The target was an ArsR family transcriptional regulator from Archaea.

Target sequence: MLFVSEEALKKLGFVLASKYRVEIVRQLALSPMTPSQIARRTGIHISHVSLTLRDLAKENIVRCVNPERKKGRLYILTDTGKWIAKRVMMMKK

Starting binder sequence: MDLFYRFVRFLIRFALDAGKRMSPEELKREFEREARRLGLDSERVRLFQDVLEEFIEERRRRQ

Predicted complex (target, then binder):
């Protein structure tokens, strides 16, 4: 279990600052997904999904489990991402 | 950097510096007042505040 640290607070705030980040984290809490799957489920344009995933990955909130592929990259939540997801899962859409 | 994230970063620093002199309730009221003045989304502000309060309480316990 992660303790509430200053770094975790900053990452939570980072996610909360963007509806795209919130929604993508919420989707990945349900299952691992590709950018195309996320785009279809959320209605967010794939270019925005891809950029948002890159930002989340830089913050170690998500990670790509198969980075060598050019297509069909599968993303999951990290432990930090799961901690954040627990807090945002019950927000209104 | 958007307005909500700048507010969050400021809140963390302010809570670390001023939190020892103010009660959690006083801090909460000040933060809610400021968030309302800035027009920030109340649900996200409340969610963040709850977690920030946990952080402050844990830090006090360790001291």
């Amino acid at each position: 279990m992660l303790f509430v640290s200053e770094e975790a607070l900053k990452k939570l705030g980072f996610v909360l600052a963007s509806k795209y980040r919130v929604e993508i984290v919420r989707q990945l809490a349900l299952s691992p997904m590709t950018p195309s799957q996320i785009a279809r489920r959320t209605g967010i344009h794939i270019s925005h999904v891809s950029l948002t995933l890159r930002d989340l990955a830089k913050e170690n909130i998500v990670r790509c489990v198969n980075p060598e592929r050019k297509k069909g990259r599968l993303y999951i939540l990290t432990d930090t991402g799961k901690w954040i997801a627990k807090r945002v899962m019950m927000m209104k859409k | 950097m958007d307005l909500f994230y700048r507010f969050v970063r400021f809140l963390i620093r302010f809570a670390l510096d001023a939190g020892k002199r103010m009660s959690p309730e006083e801090l909460k009221r000040e933060f809610e007042r400021e968030a309302r003045r800035l027009g920030l989304d109340s649900e996200r502000v409340r969610l963040f505040q709850d977690v920030l309060e946990e952080f402050i309480e844990e830090r006090r316990r360790r001291q």

All structures and binding outcomes described here were computed, and none was measured in a laboratory.

## Variant 1

With S42P+F48Q+F55Y, the binder ranked below the starting design in predicted binding. On its third helix, Phe48 had rested against target Leu9, Leu12, Gly13 and Leu16. Gln48 still touched Leu12 and hydrogen-bonded to the backbone of Leu9 and Gly13. Binder Tyr55 kept the phenylalanine's partners, and position 42 made no lasting contact either way. The loss could not be assigned to any one change.

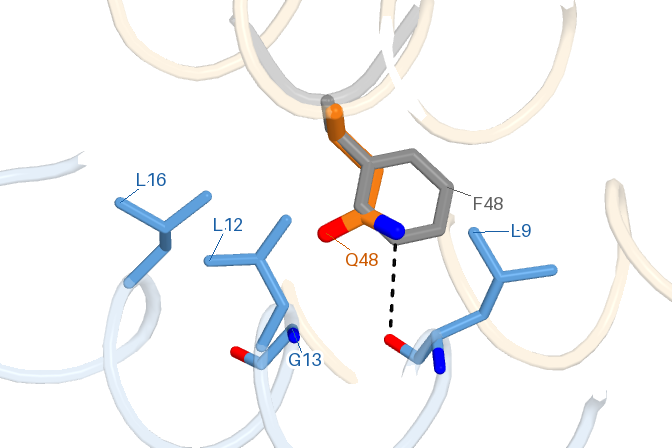
F48Q beside target Leu9, Leu12, Gly13 and Leu16, with the old side chain gray, the new one orange and target residues blue. In every panel, a dashed line is a polar contact in that particular model; the description keeps to bonds found in a majority of the models.

## Variant 2

L52I gave a binder predicted to be looser than the starting design. Binder Leu52, on helix 3, had only grazed target Leu9, and isoleucine settled against it. However, binder Tyr5 lost target Phe14 and binder Phe48 lost target Gly13, so the branched side chain may have disturbed the fit elsewhere.

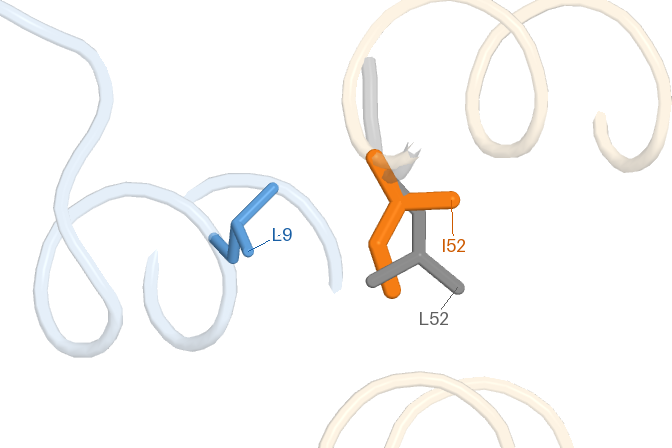
L52I next to target Leu9.

## Variant 3

The Y5Q+R44K+E58Q variant was predicted to associate more readily than the starting design, and became the best design so far. Near the end of helix 3, binder Glu58 had lacked a steady partner, whereas Gln58 lay against target Phe3 and Val4 and hydrogen-bonded to the Val4 backbone. On helix 1, binder Gln5 kept target Phe14 and traded Gly13 for Ala17. Binder Lys44 preserved the arginine's hydrogen bond to the target Leu16 backbone, leaning on that leucine instead of Met91. The new hold on the target's N-terminal loop was a plausible source of the gain, though it was not tested alone.

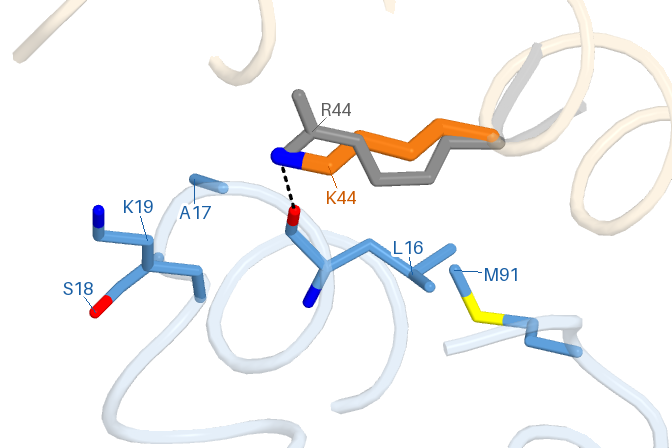
R44K with target Leu16, Ala17 and Met91.

## Variant 4

With F55L, predicted binding fell below that of the best design so far. On binder helix 3, Phe55 had covered target Val4, Ser5 and Leu9, but leucine reached only Val4. Binder Phe4 and Gln5 also let go of target Ala17. The broad ring probably spanned this patch better than a smaller aliphatic group could.

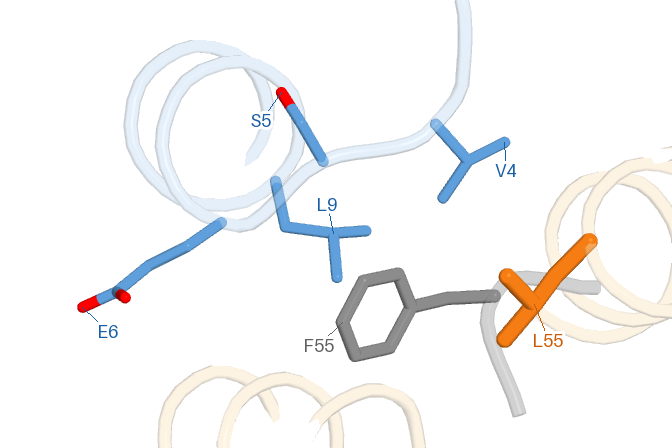
F55L among target Val4, Ser5, Glu6 and Leu9.

## Variant 5

F4Y+F48W+F55L produced a far looser binder, as modelled, than the best design so far. Each new side chain lost target partners: binder Tyr4 gave up Ala17, Trp48 gave up Leu9, and Leu55 again missed Ser5 and Leu9. F55L alone had cost less, suggesting that one or both enlarged aromatics added to the damage.

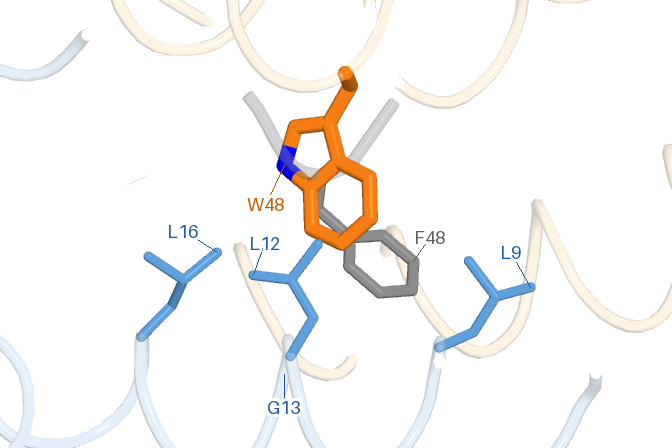
F48W with target Leu9, Leu12, Gly13 and Leu16.

## Variant 6

The L47I variant was expected to associate less readily than the best design so far. On binder helix 3, Leu47 had touched target Leu12, Leu16, Arg87 and Met91, and isoleucine exchanged Leu12 for Met90. Binder helix 1 also lost contacts with target Phe14 and Ala17 while gaining others. Among these neighbours, branching close to the backbone may have altered how the helices sat.

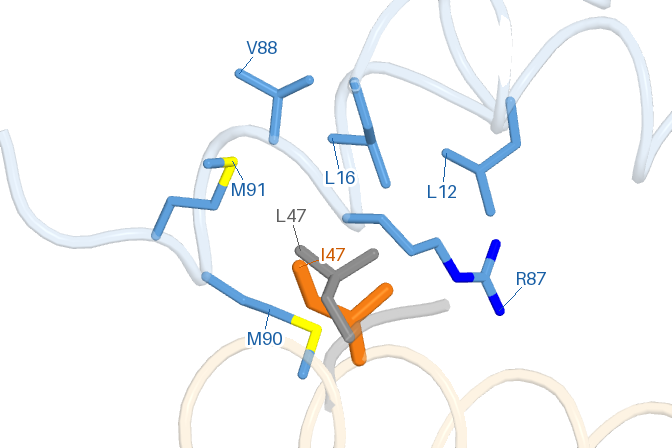
L47I amid target Leu12, Leu16, Arg87, Met90 and Met91.

## Variant 7

With L16A, the binder ranked below the best design so far in computed binding. Binder Leu16, on helix 1, had merely brushed target Glu6, and alanine made no lasting contact. So small a difference at the interface did not readily explain the result.

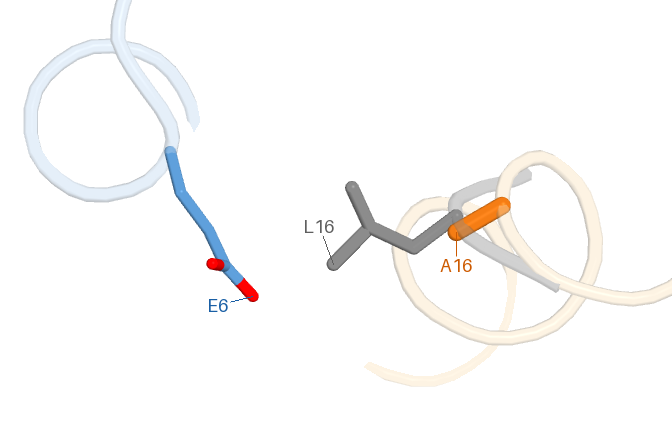
L16A near target Glu6.

## Variant 8

I12T gave a much looser predicted binder than the best design so far. On binder helix 1, Ile12 had sat against target Glu6 and Leu9, which threonine scarcely reached. Binder Arg9 also came off target Lys10. The smaller, more polar side chain probably covered this face of the target helix poorly.

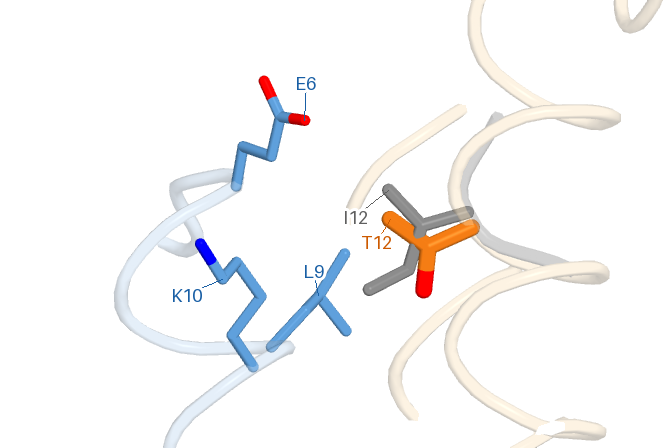
I12T facing target Glu6, Leu9 and Lys10.

## Variant 9

The E43R+V51E+F55T variant was predicted to associate far less readily than the best design so far. Binder Glu43 had engaged target Met91 and Lys92, while binder Val51 had nestled among target Val4, Leu9, Leu12, Trp83 and Arg87. The variant could not be placed reliably, so its contacts were unknown. Reversing a charge, putting a carboxylate in a largely nonpolar site and removing the ring at position 55 could each have contributed.

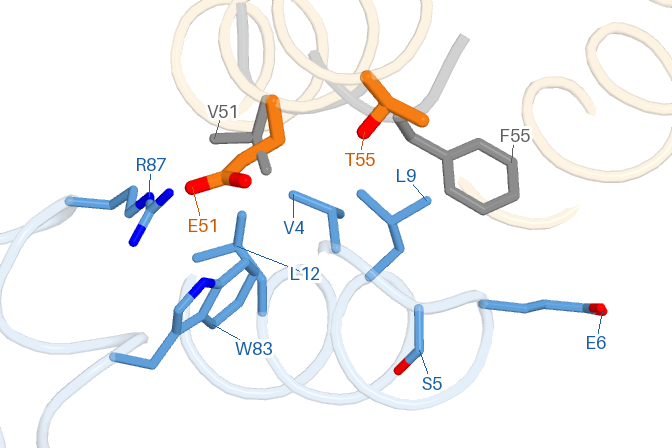
V51E and F55T laid onto the earlier design's pose, with target Val4, Leu9, Trp83 and Arg87.

## Variant 10

With R9S+F48Q+V51A, predicted binding rose above that of the best design so far, and all three changes were kept. Binder Ser9 made no steady contact, but replacing the arginine removed a positive charge close to target Lys10. Binder Gln48 again hydrogen-bonded to the backbone of target Leu9 and Gly13, while binder Ala51 retained only target Trp83 and Arg87. Since F48Q had also appeared in the unsuccessful first variant, its companions evidently mattered. Relief of repulsion or extra room beside the glutamine might have helped.

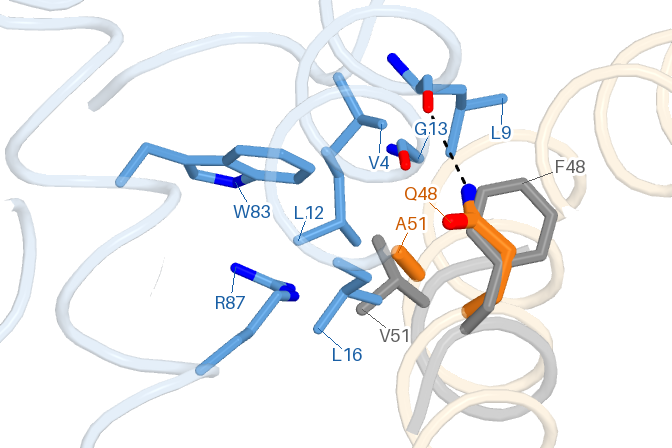
V51A and F48Q with target Leu9, Leu12, Gly13, Trp83 and Arg87.

## Variant 11

L47I, tried again, gave a binder predicted to be tighter than the best design so far, and was carried forward. Binder Leu47 had by now been touching only target Leu16 and Met91, and isoleucine recovered Leu12 and Arg87. The same change had earlier cost the Leu12 contact. The smaller neighbours at binder positions 48 and 51 had probably left a space that suited isoleucine's shape.

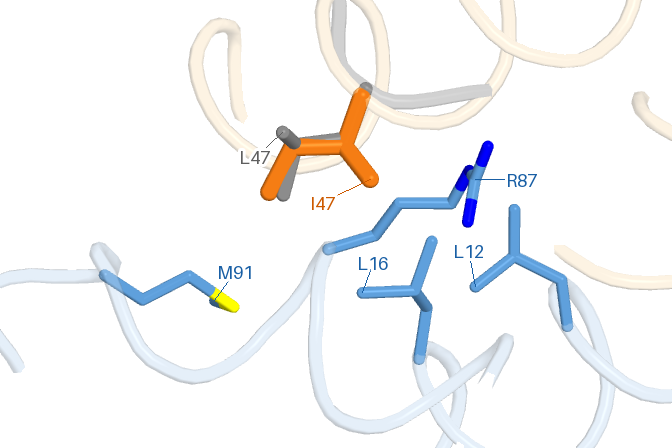
L47I with target Leu12, Leu16, Arg87 and Met91.

## Variant 12

The I12L+Q48F+A51I variant was modelled as associating far less readily than the best design so far. The binder shifted on the target. Its Ile51 reached target Val4, Leu9 and Arg87 as well as Trp83, but its Leu12 kept only target Glu6, and its Phe48 lost the glutamine's hydrogen bonds without finding a stable partner. Added bulk at 48 and 51 together may have displaced the helix.

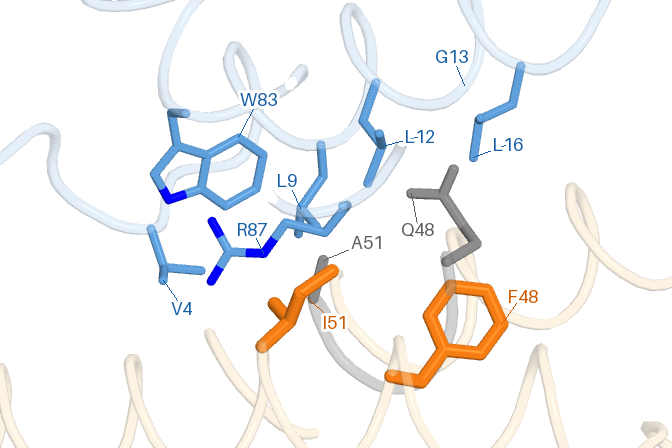
A51I and Q48F among target Val4, Leu9, Gly13, Trp83 and Arg87.

## Variant 13

With F10A+I12T+L52I, the binder ranked below the best design so far in predicted binding. Binder Thr12 held target Glu6 but lost Leu9 and Lys10, while binder Ile52 moved against that same leucine. Binder position 10 had no steady target contact before or after. Both I12T and L52I had already fared poorly alone.

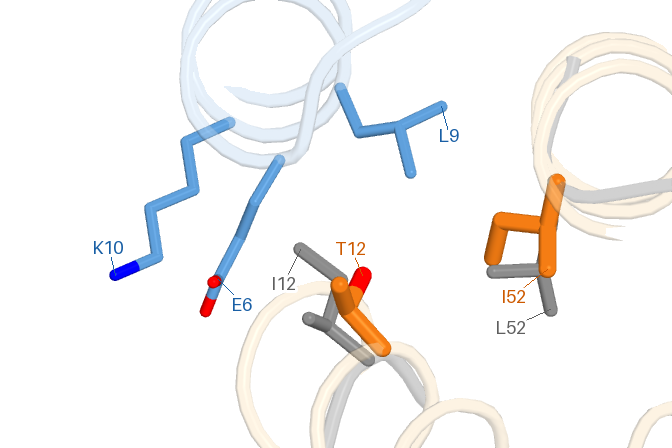
I12T and L52I beside target Glu6, Leu9 and Lys10.

## Variant 14

I12T+F31I+L52I yielded a looser computed binder than the best design so far. Binder position 31, on helix 2, did not engage the target with either side chain, and positions 12 and 52 behaved as in the previous variant. The shared pair of changes was therefore the likelier cause.

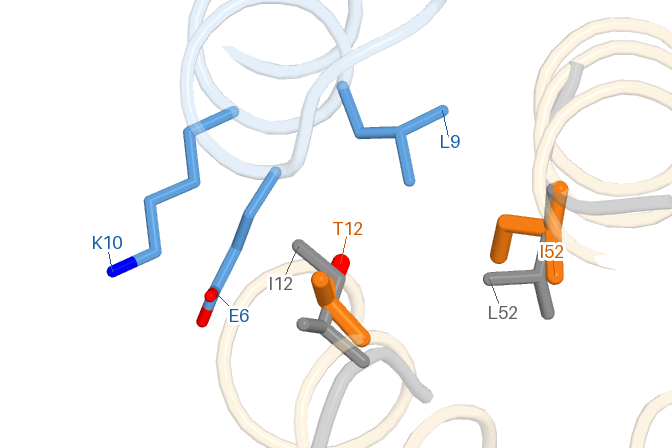
I12T and L52I with target Glu6, Leu9 and Lys10.

## Variant 15

The F55L variant, on this newer background, was predicted to associate less readily than the best design so far. Binder Leu55 kept target Val4 and Leu9 this time but still lost Ser5. A loss in both settings strengthened the case for phenylalanine's wider surface.

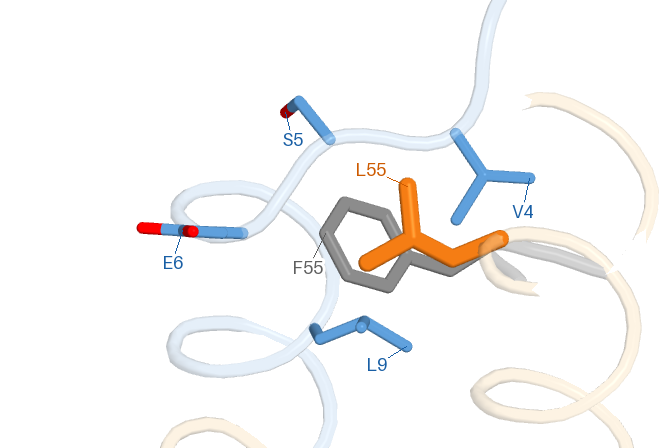
F55L facing target Val4, Ser5 and Leu9.

## Variant 16

With L16I, the binder ranked alongside the best design so far in predicted binding, and the change was not kept. Both side chains only skimmed target Glu6. Taken with the alanine result, this hinted that nonpolar bulk mattered here more than exact shape, perhaps by supporting the binder's own fold.

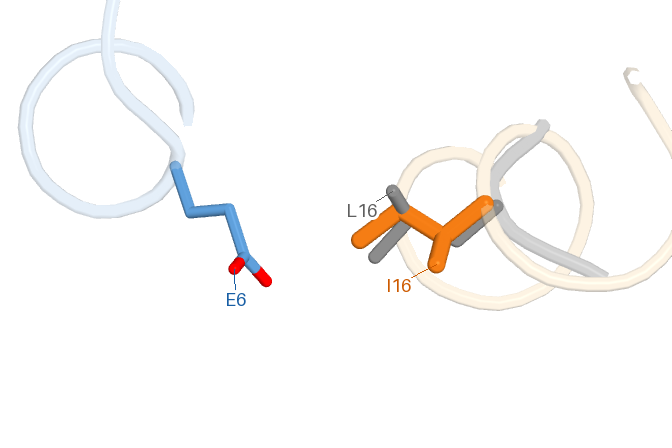
L16I near target Glu6.

## Variant 17

Q48Y gave a binder predicted to be far looser than the best design so far. Binder Tyr48 pressed against target Leu9, Leu12, Gly13 and Leu16 and kept the hydrogen bond to the Leu9 backbone, but lost the one to Gly13. Binder Phe4, Gln5 and Ile47 were parted from target Gly13, Phe14 and Leu16, respectively. The large ring seemed to gain its contacts at its neighbours' expense.

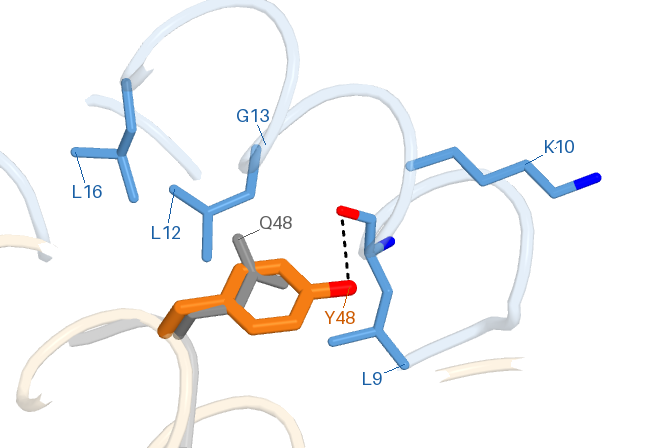
Q48Y with target Leu9, Leu12, Gly13 and Leu16.

## Variant 18

The K44R variant was expected to associate about as readily as the best design so far, and lysine stayed. Both residues touched target Leu16 and hydrogen-bonded to its backbone. Arginine also reached target Met91 without evident benefit, suggesting that either long donor could do the job.

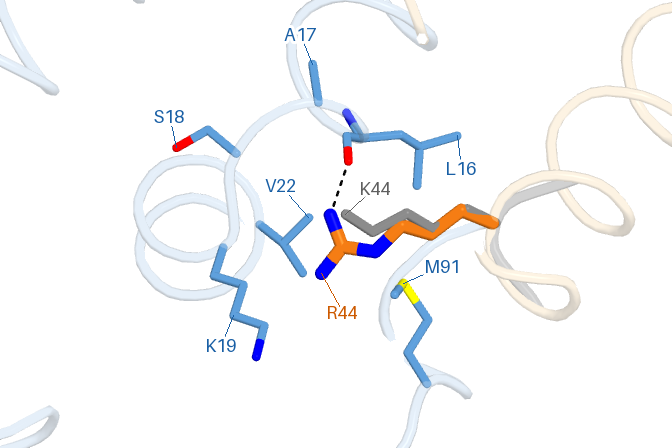
K44R beside target Leu16, Ala17 and Met91.

## Variant 19

With D2P+E54L+F55H, predicted binding dropped far below that of the best design so far. Binder Pro2 lost the aspartate's contact with target Ala17, and binder Leu54 exchanged a salt bridge to target Arg87 for contact with Val4. Binder His55 kept the phenylalanine's partners and added a hydrogen bond to the target Val4 backbone. The missing salt bridge and the more polar ring were both suspects, but the effects could not be separated.

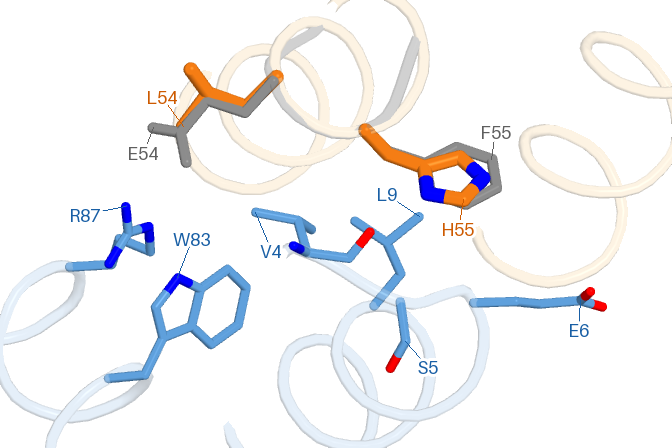
F55H and E54L with target Val4, Ser5, Leu9 and Arg87.

## The final design and what the target wants

The best design overall was variant 11, carrying Y5Q+R9S+R44K+L47I+F48Q+V51A+E58Q. It was predicted to bind far better than the starting design, with a confidently modelled interface.

Final binder sequence: MDLFQRFVSFLIRFALDAGKRMSPEELKREFEREARRLGLDSEKVRIQQDALEEFIEQRRRRQ

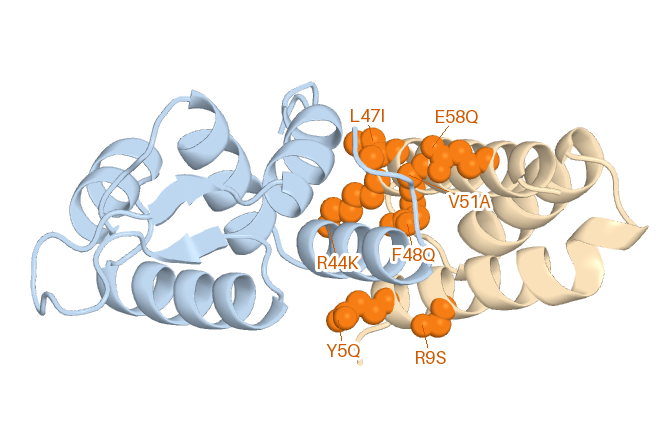
The whole final complex, with the target pale blue, the binder pale orange and side chains that differ from the start as orange spheres.

The predictions favored nonpolar cover along the target helix from Glu6 to Ala17, supplied by binder Phe4, Ile12, Ile47 and Phe55. In the middle they favored binder Gln48, bonded to the backbone of target Leu9 and Gly13, together with a small Ala51 against target Trp83. Ile47 was preferred only after those two and Ser9 were in place.

Around this core, the favored design used polar side chains: binder Glu43, Lys44 (or arginine) and Gln58 bonded to the target backbone at Lys92, Leu16 and Val4, respectively, and binder Glu54 paired with target Arg87. It also placed binder Gln5 against target Phe14 and Ala17 and left position 9 uncharged near target Lys10, although most of these features were never tested alone.

The predictions argued against smaller side chains at binder positions 12, 16 and 55, isoleucine at 52 and tyrosine at 48. Less certainly, since they came with other changes, they also disfavored tryptophan at 48, bulk or charge at 51 and loss of the acid at 54.